Client: The site on this target, a DUF3127 domain-containing protein from Bacteroidota, mixes positive charges with greasy and aromatic side chains, mostly on strands. A helical minibinder has to accommodate both kinds of chemistry.

The target sequence is: MQMEARISQIMDEQVISDRFRKREFVVQTKEQYPQTLCFEFTQDKTGVLDSYTGGQEVVIEFNVRGREWTPPQGGATRYYTTLQAWKMSPLAQSASSAPPTDLPPAGQPFAPSGADNSVLDDDLPF

The 75-residue starting binder is: SFALFDALGMSPEEMERVFLRIPSEGREEALARYRRAMREGRSREAMQIAYNYIAGNGFSMAMLDAMDEVLRANQ

Consultant: Every structure and binding outcome here is computed, not measured. Each design mutates the binder and is compared with the parent sequence, meaning the best one so far.

Client: Binder loop residue Phe59 rests on target Ile16, and its backbone hydrogen-bonds to target Lys22. Quick sanity check on valine in place of Phe59: predicted gain, loss, or wash?

Consultant: A wash, so the parent stays. Valine keeps both contacts, suggesting that neither needs a ring. Elsewhere, binder Asn52 gains contacts while Arg21 and Met63 lose some.

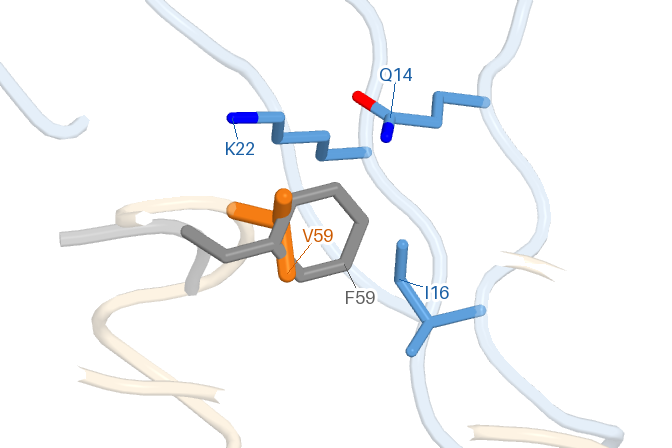
Valine in place of Phe59 beside target Gln14, Ile16 and Lys22, with the old side chain gray, the new one orange and target residues blue. In every panel, a dashed line is a polar contact in that particular model; the text follows the consensus of the predictions, so the two can differ.

Client: Val18 in helix 2 grazes target Ile16, and Tyr51 in helix 4 hydrogen-bonds to target Arg67. Is leucine in place of Val18, with arginine in place of Tyr51, a predicted improvement or regression?

Consultant: A regression, with no reliable binding pose. Arginine facing arginine may be repulsive, though either mutation could be responsible.

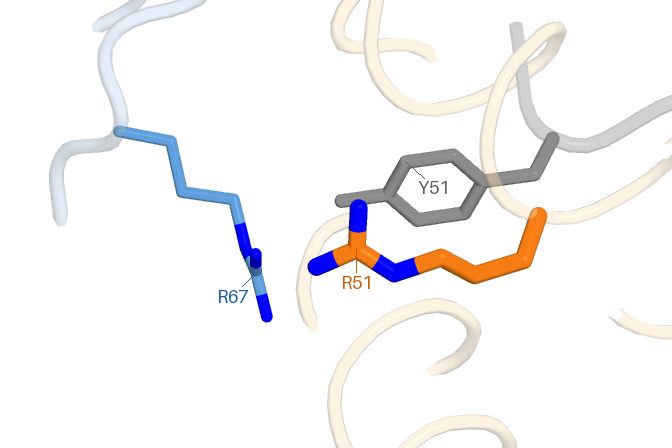
Arginine in place of Tyr51, with target Arg67.

Client: Loop residue Gly9 only brushes target Arg19. True or false: glutamine in place of Gly9 would outperform the parent sequence.

Consultant: False, the two are predicted to tie, and Gly9 stays. Glutamine lies against Arg19, but that contact apparently adds little.

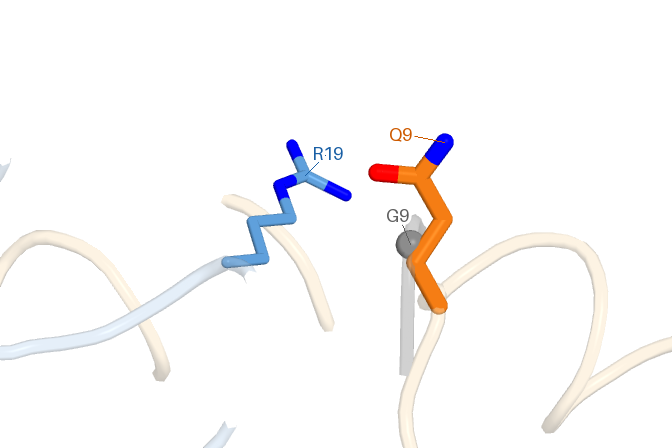
Glutamine in place of Gly9, with target Arg19.

Client: In helix 5, Met61 nestles against target Arg65, Gly66, Arg67 and Tyr80, while binder Asp65 forms salt bridges with both arginines. Characterise the effect of aspartate in place of Met61 plus glutamate in place of Asp65.

Consultant: Unfavourable: predicted binding suffers, and the pose is uncertain. Aspartate probably cannot replace methionine's broad nonpolar contact, though glutamate's extra length could also matter.

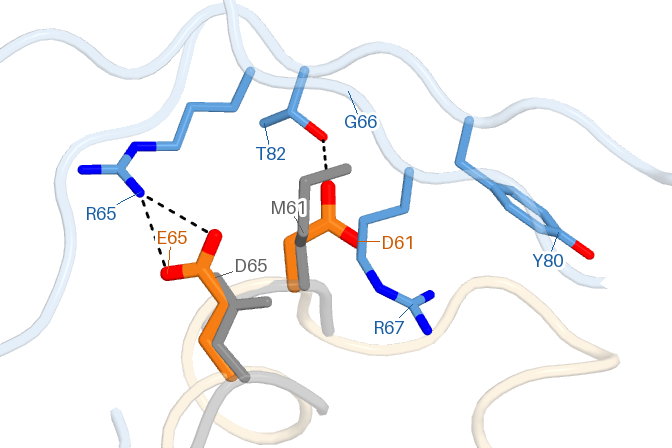
Aspartate in place of Met61 and glutamate in place of Asp65, with target Arg65, Gly66, Arg67, Tyr80 and Thr82.

Client: Ala55 in helix 4 touches target Trp69, and its backbone hydrogen-bonds to target Tyr80. Up, down, or flat: how does isoleucine in place of Ala55 affect predicted binding?

Consultant: Down, with no dependable pose. A branched side chain may hold the helix too far away for that backbone bond.

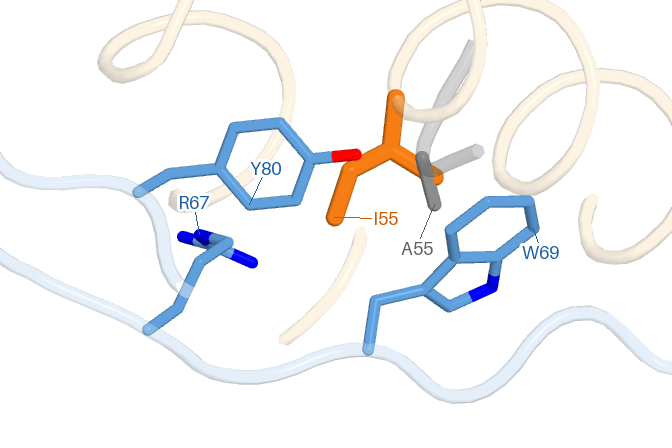
Isoleucine in place of Ala55, with target Arg67, Trp69 and Tyr80.

Client: Leu8 in helix 1 makes a backbone hydrogen bond to target Arg19, and Phe59 still sits on target Ile16. Glutamate in place of Leu8 with tryptophan in place of Phe59: predicted gain, loss, or wash?

Consultant: A large loss, leaving no trustworthy pose. Tryptophan may be too bulky, or a charge at position 8 may disturb the binder's packing; this pair cannot tell us which.

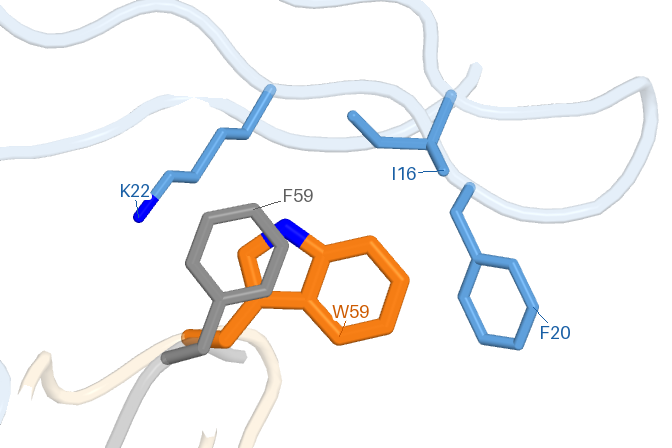
Tryptophan in place of Phe59, with target Ile16, Phe20 and Lys22.

Client: Leu64 in helix 5 leans on target Arg67. Is asparagine in place of Leu64, with arginine in place of Leu8, the neighbour of target Arg19, a predicted improvement or regression?

Consultant: A severe regression, without a settled pose. Both mutations remove a leucine and one puts positive charge near Arg19, so either could contribute.

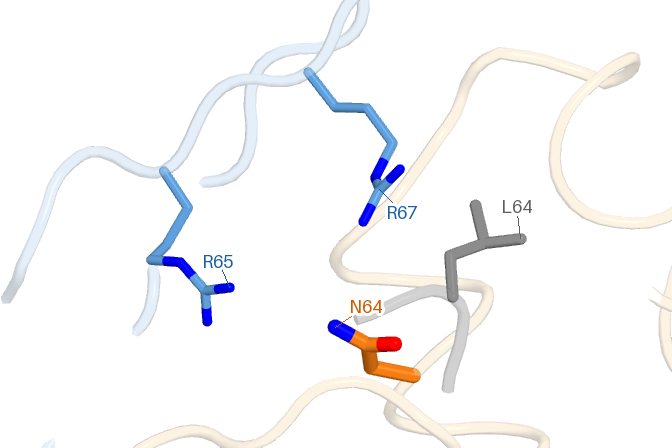
Asparagine in place of Leu64, laid onto the parent's pose, with target Arg65 and Arg67.

Client: Back to Tyr51 and its hydrogen bond to target Arg67. True or false: asparagine in place of Tyr51 would outperform the parent sequence.

Consultant: False, it is predicted to underperform badly, and no convincing pose emerges. Asparagine can hydrogen-bond, but probably lacks tyrosine's reach and ring.

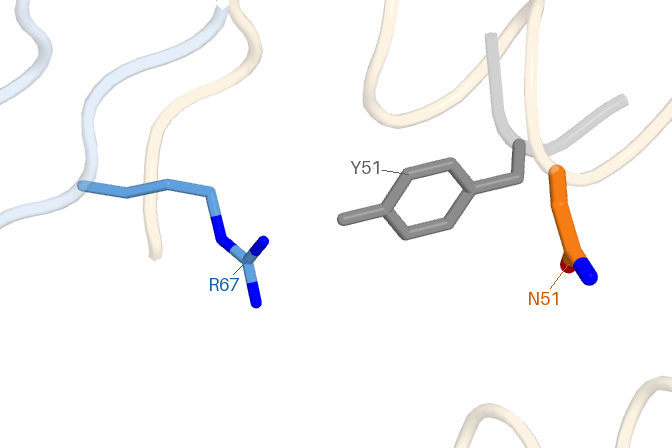
Asparagine in place of Tyr51, laid onto the parent's pose, with target Arg67.

Client: Binder Asp65 pairs with target Arg65 and Arg67. Characterise the effect of histidine in place of Asp65.

Consultant: Unfavourable: modelled binding weakens and the placement becomes unclear. Histidine is mostly neutral, so it presumably forfeits the salt bridges.

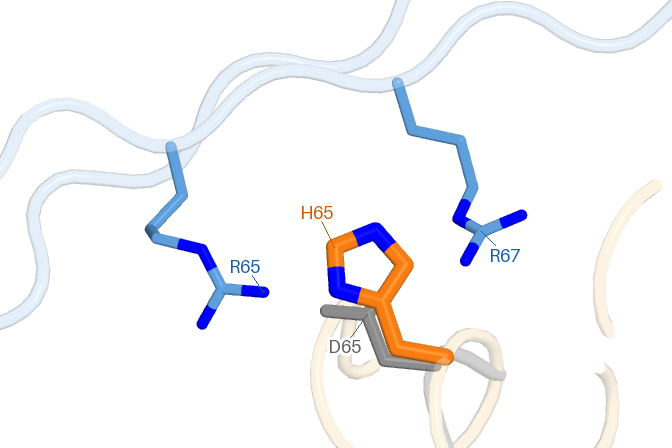
Histidine in place of Asp65, laid onto the parent's pose, with target Arg65 and Arg67.

Client: Ala55 meets target Trp69 and Tyr80, and its helix neighbour Asn57 skims Tyr80. Methionine in place of Ala55 with lysine in place of Asn57: is predicted binding up, down, or flat?

Consultant: Down, with no firm pose. Crowding at position 55 would fit the isoleucine result, but lysine also adds positive charge near an arginine-rich surface.

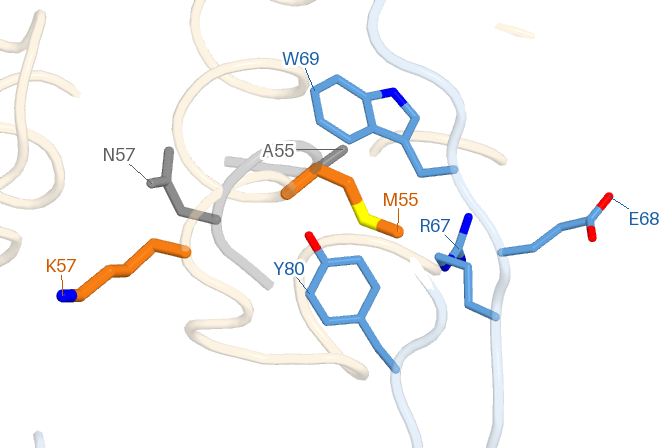
Methionine in place of Ala55 and lysine in place of Asn57, with target Arg67, Glu68, Trp69 and Tyr80.

Client: Ser60, in the loop before helix 5, has only glancing contact with target Ile16. Isoleucine in place of Ser60: predicted gain, loss, or wash?

Consultant: A heavy loss, and the pose is unresolved. So slight a contact doesn't explain it. Serine often caps the start of a helix, which isoleucine cannot do.

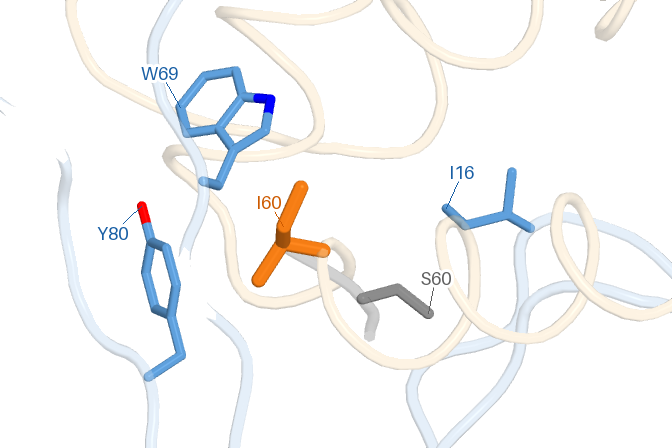
Isoleucine in place of Ser60, with target Ile16, Trp69 and Tyr80.

Client: Glu14 in helix 2 sits near the like charge of target Asp18. Is leucine in place of Glu14 a predicted improvement or regression?

Consultant: A large regression, with no credible pose. Removing a repulsion would ordinarily help, so the contacts leave this unexplained.

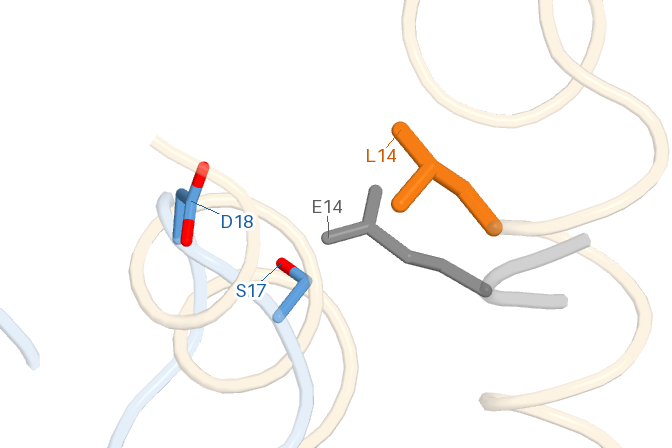
Leucine in place of Glu14, laid onto the parent's pose, with target Ser17 and Asp18.

Client: Arg21 in helix 2 hydrogen-bonds to the backbone of target Val15 and touches target Ile16. True or false: tryptophan in place of Arg21 would outperform the parent sequence.

Consultant: False, a tie is predicted, so the parent stands. Tryptophan lies across Val15 and Ile16, and that packing may just offset the lost hydrogen bond.

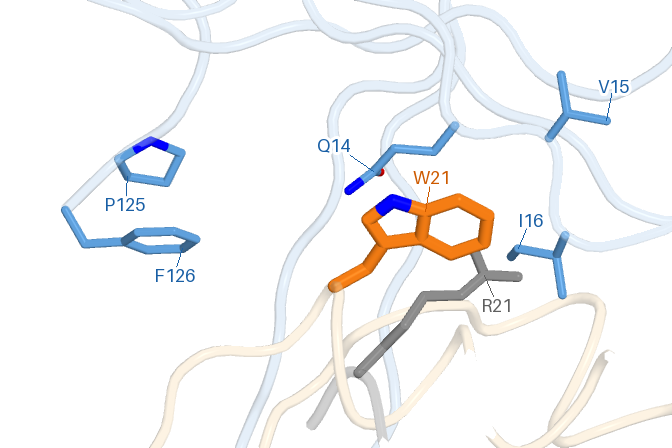
Tryptophan in place of Arg21, with target Gln14, Val15, Ile16, Pro125 and Phe126.

Client: Leu8 bonds to target Arg19 through its backbone. Characterise the effect of phenylalanine in place of Leu8.

Consultant: Neutral: predicted binding is essentially unaltered, and leucine stays. The backbone bond survives and the ring reaches target Phe20, so the position seems to tolerate a larger hydrophobic residue without rewarding it.

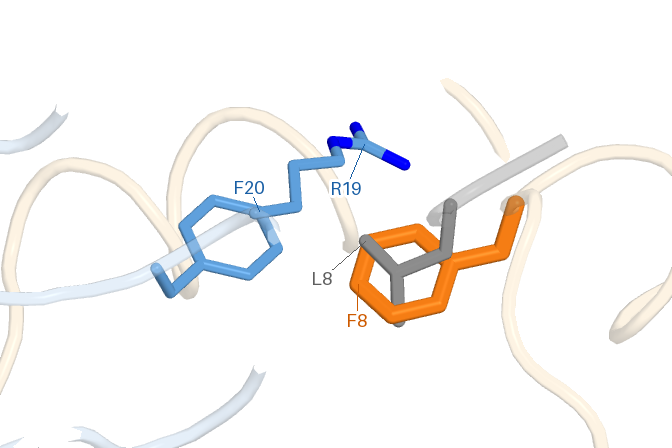
Phenylalanine in place of Leu8, with target Arg19 and Phe20.

Client: Ala62 in helix 5 just reaches target Phe20 and Gln43. Aspartate in place of Ala62: is predicted binding up, down, or flat?

Consultant: Up, and this becomes the parent sequence. Asp62 hydrogen-bonds to target Thr42, Gln43 and Gln84 and forms a salt bridge with target Arg65, while binder Asn52 settles against target Pro72. The carboxylate probably satisfies a polar pocket that alanine leaves unused.

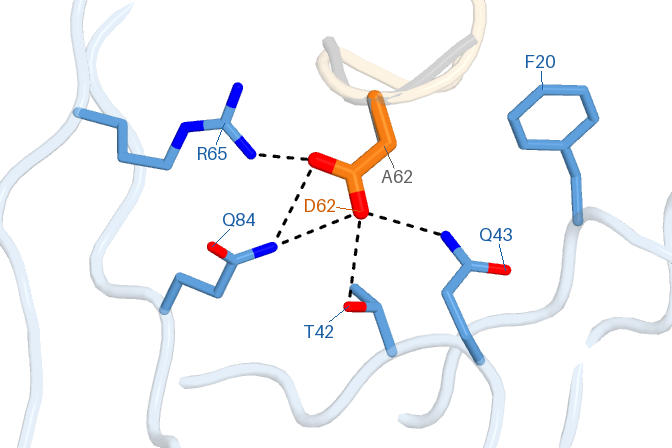
Aspartate in place of Ala62, with target Phe20, Thr42, Gln43, Arg65 and Gln84.

Client: In this parent, Arg21 bonds to the backbone of target Val15, and Phe59 contacts target Ile16 and Lys22. Phenylalanine in place of Arg21 with tyrosine in place of Phe59: predicted gain, loss, or wash?

Consultant: A large gain, and both mutations join Asp62 in the parent sequence. Phe21 covers target Gln14, Val15 and Ile16. Tyr59 hydrogen-bonds to Gln14 and presses against it and Lys22, keeping the backbone bond. Binder Met10 and Arg17 now engage Ile16, Arg17 also bonding to its backbone, and binder Glu14 no longer sits close to target Asp18. The rings may seat the binder better along this strand, but neither mutation can take the credit alone.

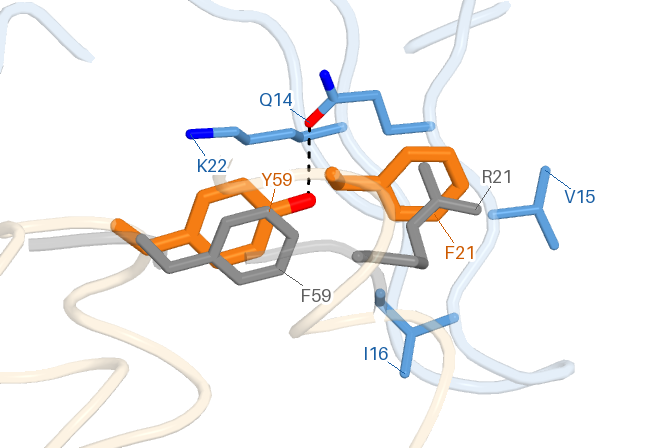
Tyrosine in place of Phe59 and phenylalanine in place of Arg21, with target Gln14, Val15, Ile16 and Lys22.

Client: Leu64 still rests against target Arg67. Is aspartate in place of Leu64 a predicted improvement or regression?

Consultant: A steep regression, with no well-defined pose. Despite the opposite charges, leucine's nonpolar contact with the arginine probably matters more, which would also fit the design carrying asparagine here.

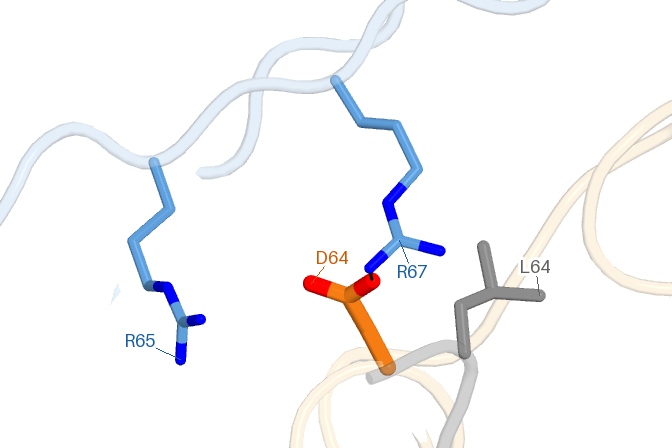
Aspartate in place of Leu64, laid onto the parent's pose, with target Arg65 and Arg67.

Client: Which design comes out best overall?

Consultant: The one carrying Phe21, Tyr59 and Asp62. It has a confidently modelled interface and is predicted to bind far better than the start.

Its sequence is: SFALFDALGMSPEEMERVFLFIPSEGREEALARYRRAMREGRSREAMQIAYNYIAGNGYSMDMLDAMDEVLRANQ

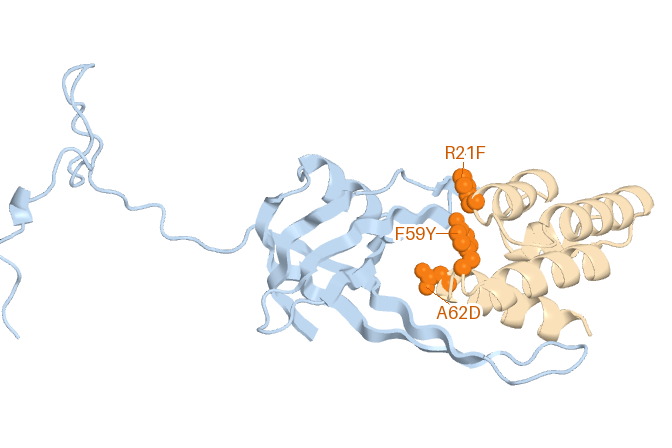
The whole final complex, with the target pale blue, the binder pale orange and side chains that differ from the start as orange spheres.

Client: So what does this target want from a binder?

Consultant: Around target Arg65 and Arg67, the predictions favor short acids at binder positions 62 and 65, nonpolar Met61 and Leu64 beside them, and the long reach of Tyr51. Facing target Trp69 and Tyr80, they favor small residues, with Ala55 touching the tryptophan and Gly56 bonding through its backbone. Along target Gln14 to Ile16, they favor Phe21 and Tyr59 together, while binder Met10, Met63 and Ala66 cover target Phe20.

They argue against bulk at position 55, shortening Tyr51, removing the charge at 65, and making Leu64 polar, even with an acid. They also favor keeping Ser60 and Glu14 over hydrophobic replacements, although their contacts reveal little about why.